Editing a nanobody against a bacterial GAF domain-containing protein

The target was a bacterial GAF domain-containing protein, with this sequence: MIAPPAATETKRLKVLWQYEVLDTVPEEVFDDLTELAATICEAPMALISLVDENRQWFKSKIGLTISETSRGHSFCAYAITQPGLFIVPDATLDPRFASSPMVVSEPKIRFYAGAPLITPDGHALGTLCVLDKVARQLGPNQREALRILAHHVVSQLELRRRSRELNNARQKNRHLQHQLSQLRAELAAAHDQLAKRAPRVCPQSPGRRKKRGQT

The starting nanobody, numbered sequentially along its chain, was: QVQLQESGGGLVQPGGSLRLSCAASGLTPIISRLGWFRQAPGKEREFVAMIKIRTGYIDYADSVKGRFTISRDNGKNTVYLQMDSLKPEDTAVYYCAAAPLLIRSFRDESNIASWGQGTQVTVSS

A model of the two together, with the target as the first chain:
């Protein structure tokens, strides 16, 4: 299995990493979306899977205890290379996946349906997906729900990133305001020390009145 | 219909431990959260802890963090509350609670779909 062209993939990965979501703790809003996908699609397994450089990592998972797999045989890695829903009705009949560890061994996946997580800039970060141990299809309402929920996963990622960026900017602002206050105090103290040390001396030379920026 | 049965309450000295159990039956796919509330005499019922039953996400009230642990038994739809370092202010009737998907917060008791009958916990010096 071959990764996409290096230049396109490099840009996709940089965008993914900007979300700072990889290797983070579970969050209720993402778990709710994954659980809803599993419920509507009537599937025993569902994931929010993010495709990193060499792995897929699960921000949210139902029906699996592992947190990541290698990228090389993953359904999600194939799903992000094409538009729209990616559906594998029976993984044992698909040469791309028939030898995948998750197909030949527990959980013995047979069915995959993944909706790509497309950023506003057009980059596919991963999928919201459902999986089953039996070969099957999704109905039209289930397919539409998976697409809609994937869009909401992206909206939550956007909100999460913007909230973090806002908090960082607020912290930097407070730090800069503290530094400015300290510098103002130091300048005032230095100015007072100069005023105490320098006696007043009236210049006697009339030709010394060349003025900078004078009127 | 979701039915919740608590057990494990009792009398314990300060600093002691108890383990509450909640056996859940009739869970439907829309029920996503199980947890605990408590009500001390003359007080409003308050949130204690919650677990999402499929994902394992956990939330605790600030007053019990580090002392109480919520967990579940995968095969039996039973939720546990391990209560350590118990204090007299933990004295209350403890209620098991269930809530569906798409609620704003388990902490708000108006979002609870089903309640158990309650089990008394008394911490007495």

All structures and binding effects here are model predictions, and experiments might show something different.

In the first trial, the predicted effect of Arg33→His + Tyr57→Arg on binding was negative. The binder's Arg33, in CDR1, had formed salt bridges with the target's Glu28 and Asp32, while Tyr57, in CDR2, lay against the target's Pro26, Glu27 and Glu28. Histidine is shorter than arginine and mostly uncharged, and arginine lacks tyrosine's ring, so either edit could have been costly. The variant could not be placed reliably, and the starting design remained the current lead.

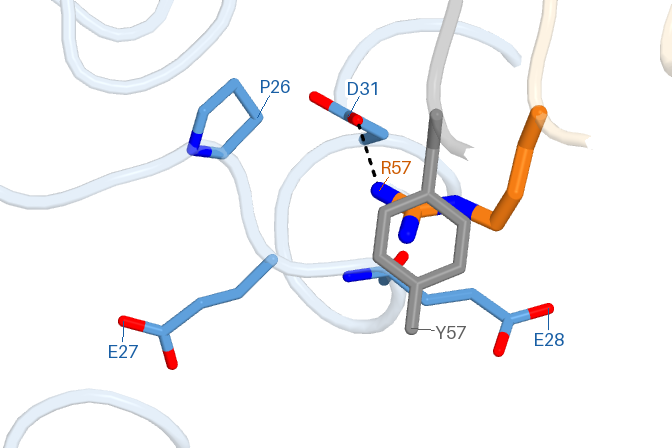
Tyr57→Arg near the target's Pro26, Glu27, Glu28 and Asp31, with the old side chain gray, the new one orange and target residues blue, as in all close-ups. Only one of the repeated predictions is pictured each time, with dashes for its possible hydrogen bonds; only those that persist from model to model count as bonds in the text.

Against the target, the Arg54→Gln + Leu101→Ile variant was predicted to perform far worse than the current lead. Arg54, in CDR2, had rested on the target's Glu35 and Ile62 and hydrogen-bonded to its Thr39. Leu101, in CDR3, had covered the target's Glu35 and Leu36. Glutamine offers a polar amide beside a nonpolar patch and isoleucine branches closer to the backbone, but without a dependable pose neither could be singled out.

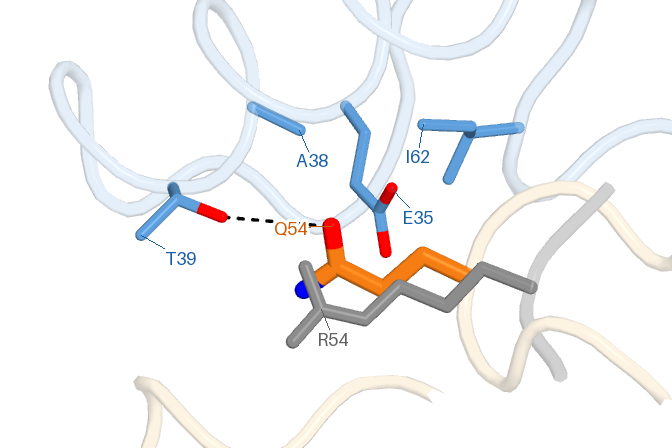
Arg54→Gln near the target's Glu35, Ala38, Thr39 and Ile62.

Per the model, Ile31→Val + Lys52→Trp probably lowered affinity a great deal. The binder's Ile31 had only grazed the target's Glu35, whereas Lys52, in CDR2, had leaned on Asp31 and formed salt bridges with Asp32 and Glu35. No convincing complex emerged. A bulky, neutral indole among those acids seemed the likelier culprit, although the edits were not separated.

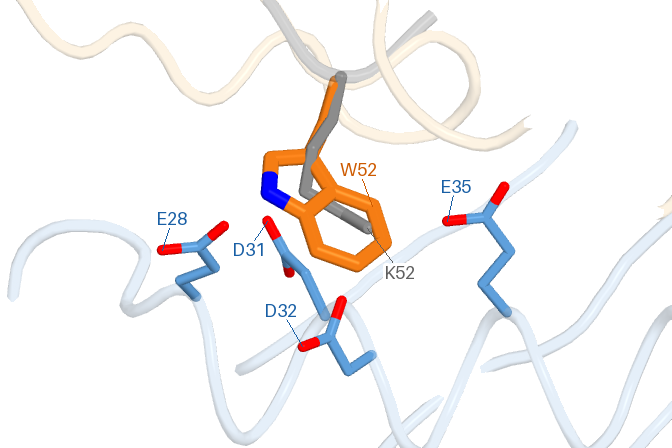
Lys52→Trp laid onto the earlier design's pose, near the target's Glu28, Asp31, Asp32 and Glu35.

The Ser32→Asn + Arg33→Lys variant was expected to lose much of its affinity. The binder's Ser32 had made only a glancing contact with the target's Glu35. Lysine kept the charge with which Arg33 had engaged Glu28 and Asp32, though with less reach and fewer hydrogen-bond donors. The placement was too uncertain to show which edit mattered.

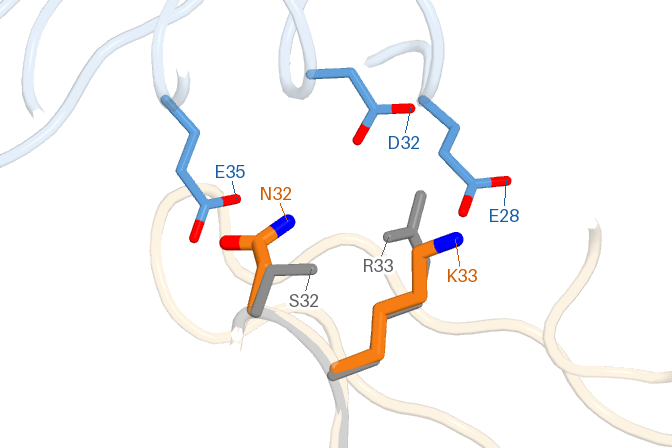
Ser32→Asn + Arg33→Lys laid onto the earlier design's pose, near the target's Glu28, Asp32 and Glu35.

Introducing Arg54→Pro + Tyr57→Trp gave a steep decline in predicted binding, with no trustworthy pose. Both edits fell in CDR2. Proline restricts the backbone and may have bent the loop away from the target's Glu35 and Ile62, while tryptophan may have been too large for the tyrosine's seat on Pro26, Glu27 and Glu28.

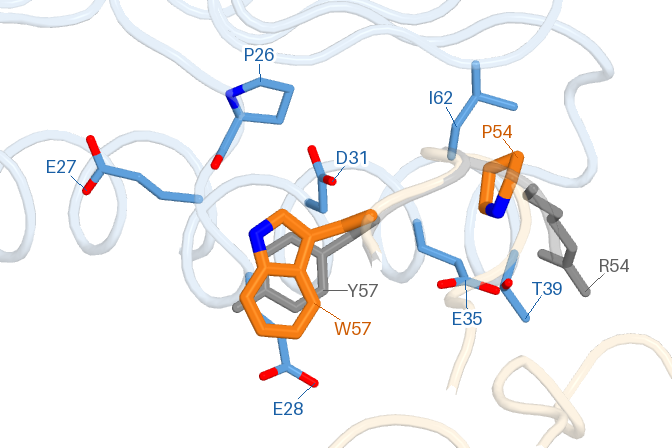
Arg54→Pro + Tyr57→Trp laid onto the earlier design's pose, near the target's Pro26, Glu27, Glu28, Asp31, Glu35, Thr39 and Ile62.

When we introduced Thr55→Asn alone, we saw much looser modelled binding. The binder's Thr55, in CDR2, had hydrogen-bonded to the target's Asp31 and nestled between that helical residue and Ile62 on a strand. Asparagine can also form hydrogen bonds, yet the variant found no reliable position. This suggested that the site valued threonine's compact branched shape and methyl group more than its polarity.

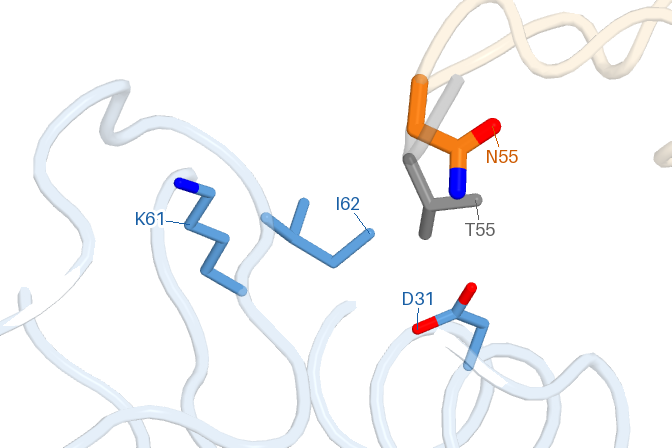
Thr55→Asn near the target's Asp31, Lys61 and Ile62.

The computed effect of Lys52→Arg on binding was positive. The binder's arginine preserved the lysine's contact with the target's Asp31 and its salt bridges to Asp32 and Glu35, and it also reached Glu28, both resting against it and pairing with its charge. A guanidinium group spreads its charge and hydrogen-bond donors over a broad plane, which plausibly suited acids spaced along successive helical turns. This variant became the current lead.

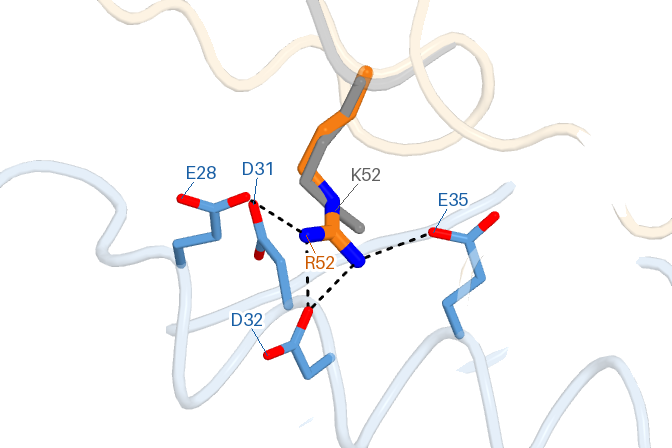
Lys52→Arg near the target's Glu28, Asp31, Asp32 and Glu35.

The Thr55→Val + Ser110→Glu variant performed worse than the current lead in the prediction. Valine still sat against the target's Asp31 and Ile62 but could not make threonine's hydrogen bond. The binder's Arg52 also came away from Asp31, and its Tyr57 from Pro26. Position 110, in CDR3, made no lasting contact with either side chain, though added negative charge may have been unwelcome near so acidic a surface.

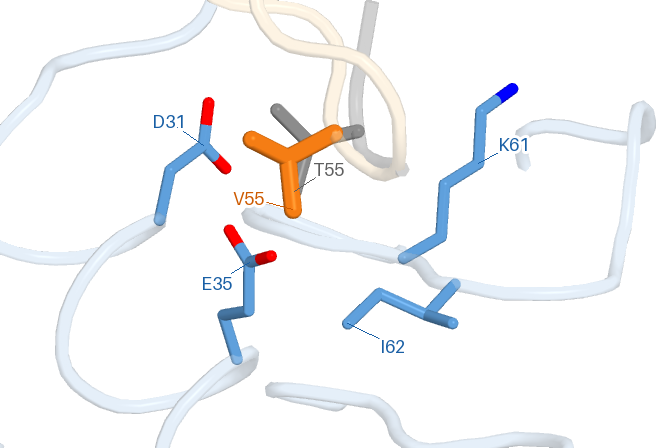
Thr55→Val near the target's Asp31, Glu35, Lys61 and Ile62.

According to the model, Ser32→Asn + Leu101→Phe probably reduced affinity. The binder's Asn32 now pressed against the target's Glu35 and hydrogen-bonded to it, where serine had hardly touched it. Phe101 met the same target residues as leucine, Glu35 and Leu36. The contacts did not explain the decline, and the extra hydrogen bond was no guarantee of a better design.

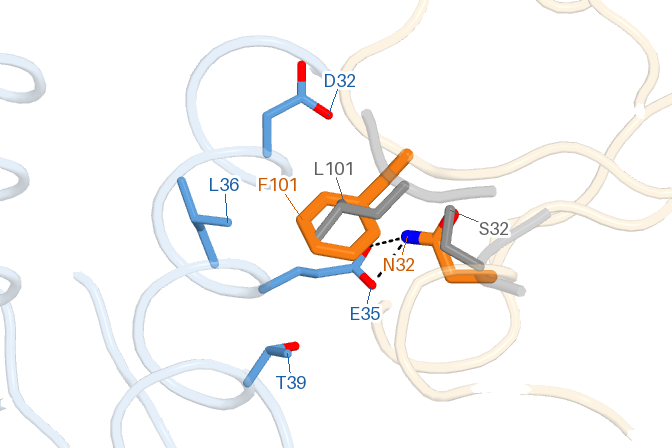
Ser32→Asn + Leu101→Phe near the target's Asp32, Glu35, Leu36 and Thr39.

The Leu34→Ile + Thr55→Val variant was predicted to lose a great deal of affinity. Val55 again stayed against the target's Asp31 and Ile62 without the hydrogen bond, and the binder's Tyr57 again left Pro26. Position 34, in CDR1, had no consistent contact before or after. These modest changes did not account for so large a drop; isoleucine may have disturbed the packing that supports the loops.

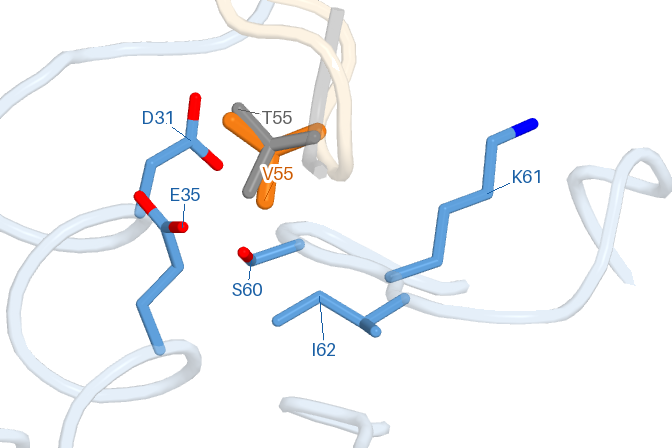
Thr55→Val near the target's Asp31, Glu35, Ser60, Lys61 and Ile62.

Introducing Ile53→Arg + Thr55→Val brought an improvement in predicted binding. Position 53 made no persistent contact as either residue, and Val55 kept its place on the target's Asp31 and Ile62, but the rest of CDR2 engaged differently. The backbones of the binder's Gly56 and Tyr57 now hydrogen-bonded to Asp31, and Arg54 exchanged its bond to the target's Thr39 for one to the backbone of Ala43. Arg52 gave up its salt bridge to Glu28 and its contact with Asp31.

The new backbone bonds may have compensated for the missing threonine hydroxyl. Since valine had appeared in two poorer variants, its value seemed to depend on its company, with Arg53 perhaps reshaping the loop or adding favorable charge. Both edits were carried into the current lead.

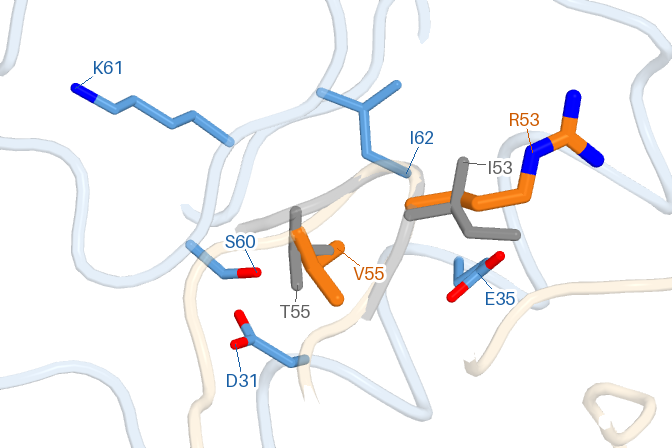
Ile53→Arg + Thr55→Val near the target's Asp31, Glu35, Ser60, Lys61 and Ile62.

With Arg33→Lys + Arg54→Leu, we saw tighter modelled binding. The binder's Arg33, by then paired only with the target's Asp32, gave way to a lysine with no stable contact. Leu54 lost the bond to Ala43 but remained against Glu35 and Ile62, and the binder's Ser32 gained a hydrogen bond to Glu35. Leucine may have covered that patch more snugly than arginine, without glutamine's polarity or proline's rigidity. Neither edit was tested alone, and Lys33 had earlier been part of a much poorer variant, so credit belonged to the pair, which became the current lead.

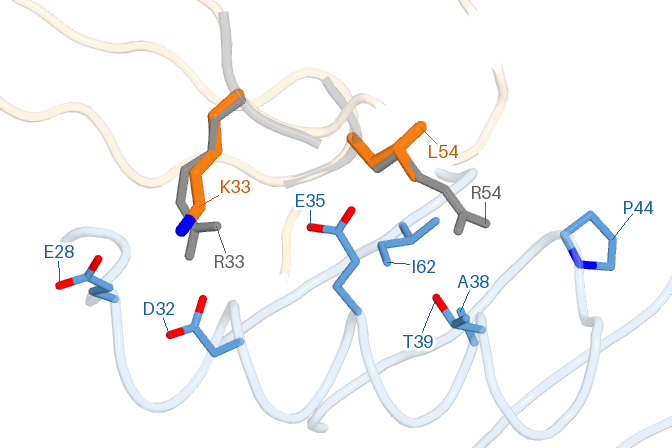
Arg33→Lys + Arg54→Leu near the target's Glu28, Asp32, Glu35, Ala38, Thr39, Pro44 and Ile62.

The predicted effect of Tyr57→Gly was strongly negative. The binder's tyrosine had been lying across the target's Glu27, Glu28 and Asp31, with its backbone bonded to Asp31. Glycine held none of these contacts, and the neighboring Gly56 lost its bond to Asp31 too. New contacts from the binder's Lys33 to Glu28, Arg52 to Asp31 and Val55 to Glu35 did not make up for this. The ring appeared both to supply surface and to steady the loop.

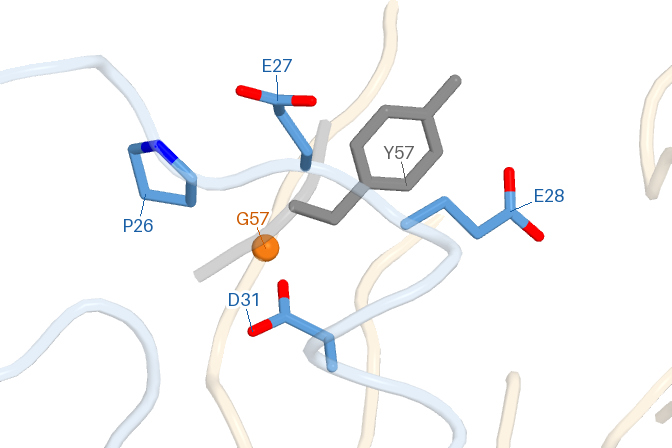
Tyr57→Gly near the target's Pro26, Glu27, Glu28 and Asp31.

The Arg52→Gln + Leu101→Tyr variant was computed to perform far worse than the current lead, and its pose was unreliable. Glutamine removed the charge behind the binder's salt bridges to the target's Asp32 and Glu35, while tyrosine put a larger, more polar group where leucine had met Glu35 and Leu36. The lost charge was a plausible cause, but the ring could have contributed.

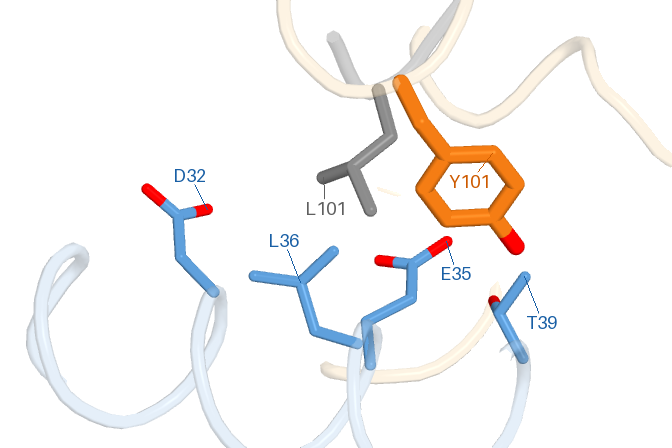
Leu101→Tyr laid onto the earlier design's pose, near the target's Asp32, Glu35, Leu36 and Thr39.

Per the model, Arg52→His probably cut affinity sharply. This single edit left the binder without a well-defined placement. Histidine was presumably too short and too seldom charged to span the target's Asp32 and Glu35 as arginine had.

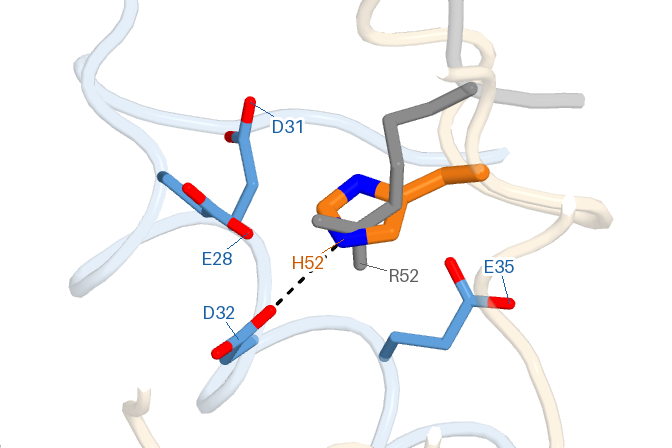
Arg52→His near the target's Glu28, Asp31, Asp32 and Glu35.

The Tyr57→Ala variant was expected to lose much of the current lead's affinity. The binder's alanine only brushed the target's Asp31, leaving Glu27 and Glu28 uncovered, and the backbone bonds from positions 56 and 57 both disappeared. Alanine is less flexible than glycine, so the similar result pointed to the missing ring rather than merely a floppier loop.

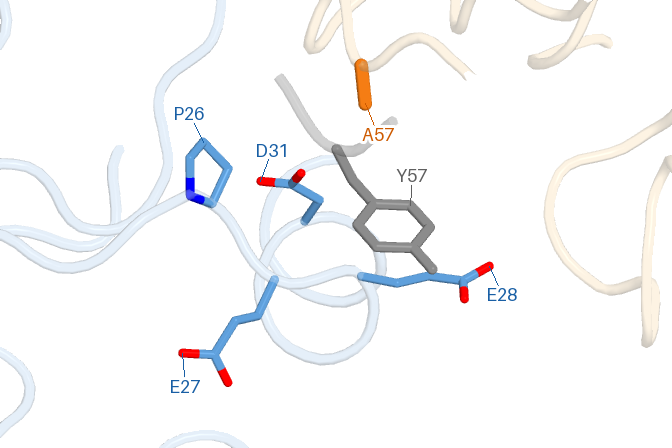
Tyr57→Ala near the target's Pro26, Glu27, Glu28 and Asp31.

Introducing Arg52→Lys produced a large decline in predicted binding. Although the charge was preserved, no dependable pose replaced the one in which arginine bridged the target's Asp32 and Glu35. Lysine had made those salt bridges in the starting design, but with the binder's Arg33 gone, the interface may have relied more heavily on the guanidinium at position 52.

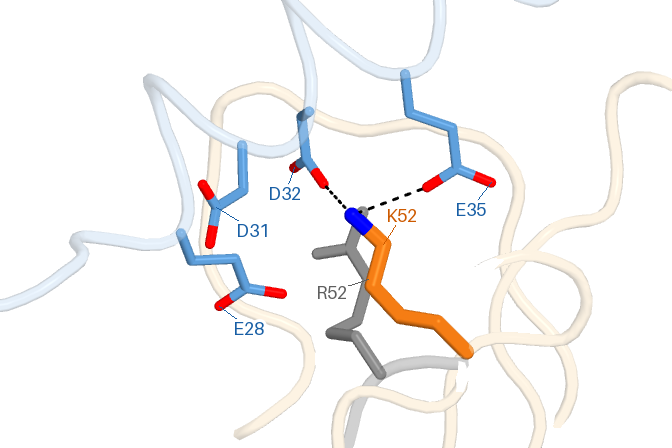
Arg52→Lys near the target's Glu28, Asp31, Asp32 and Glu35.

The best design overall came from the twelfth trial and carried Arg33→Lys + Lys52→Arg + Ile53→Arg + Arg54→Leu + Thr55→Val. It was predicted to bind far better than the starting nanobody, with a confidently modelled interface.

Its sequence was: QVQLQESGGGLVQPGGSLRLSCAASGLTPIISKLGWFRQAPGKEREFVAMIRRLVGYIDYADSVKGRFTISRDNGKNTVYLQMDSLKPEDTAVYYCAAAPLLIRSFRDESNIASWGQGTQVTVSS

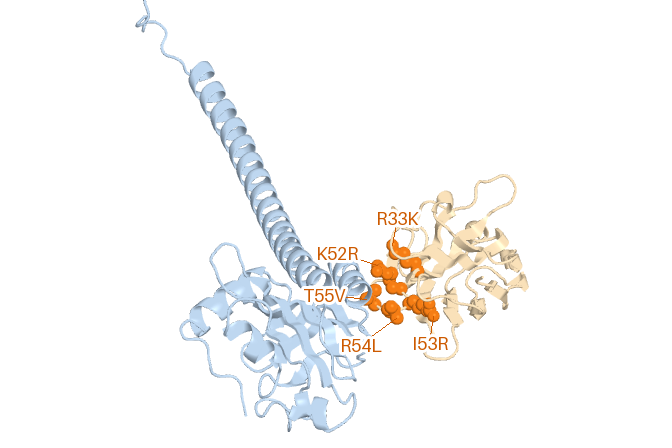
The whole final complex, with the target pale blue, the binder pale orange and the side chains that differ from the start as orange spheres.

For this target, the predictions favored a binder that met the acidic helical face chiefly through CDR2. The clearest preferences were arginine at binder position 52, bridging the target's Asp32 and Glu35, and tyrosine at 57, covering Glu27, Glu28 and Asp31 while the backbone at 56 and 57 bonded to Asp31. Aliphatic side chains suited the neighboring surface, with Leu54 and Val55 against the target's Ile62 and Leu101 against its Glu35 and Leu36, and the binder's Ser32 added a hydrogen bond to Glu35. Val55 was favored only alongside Arg53, and Leu54 was tested only with Lys33, so those pairs are best kept together. The predictions argued against shorter or neutral residues at 52, small ones at 57 and asparagine at 55. They also leaned against proline or glutamine at 54 and against replacing Leu101, though that evidence came only from paired edits.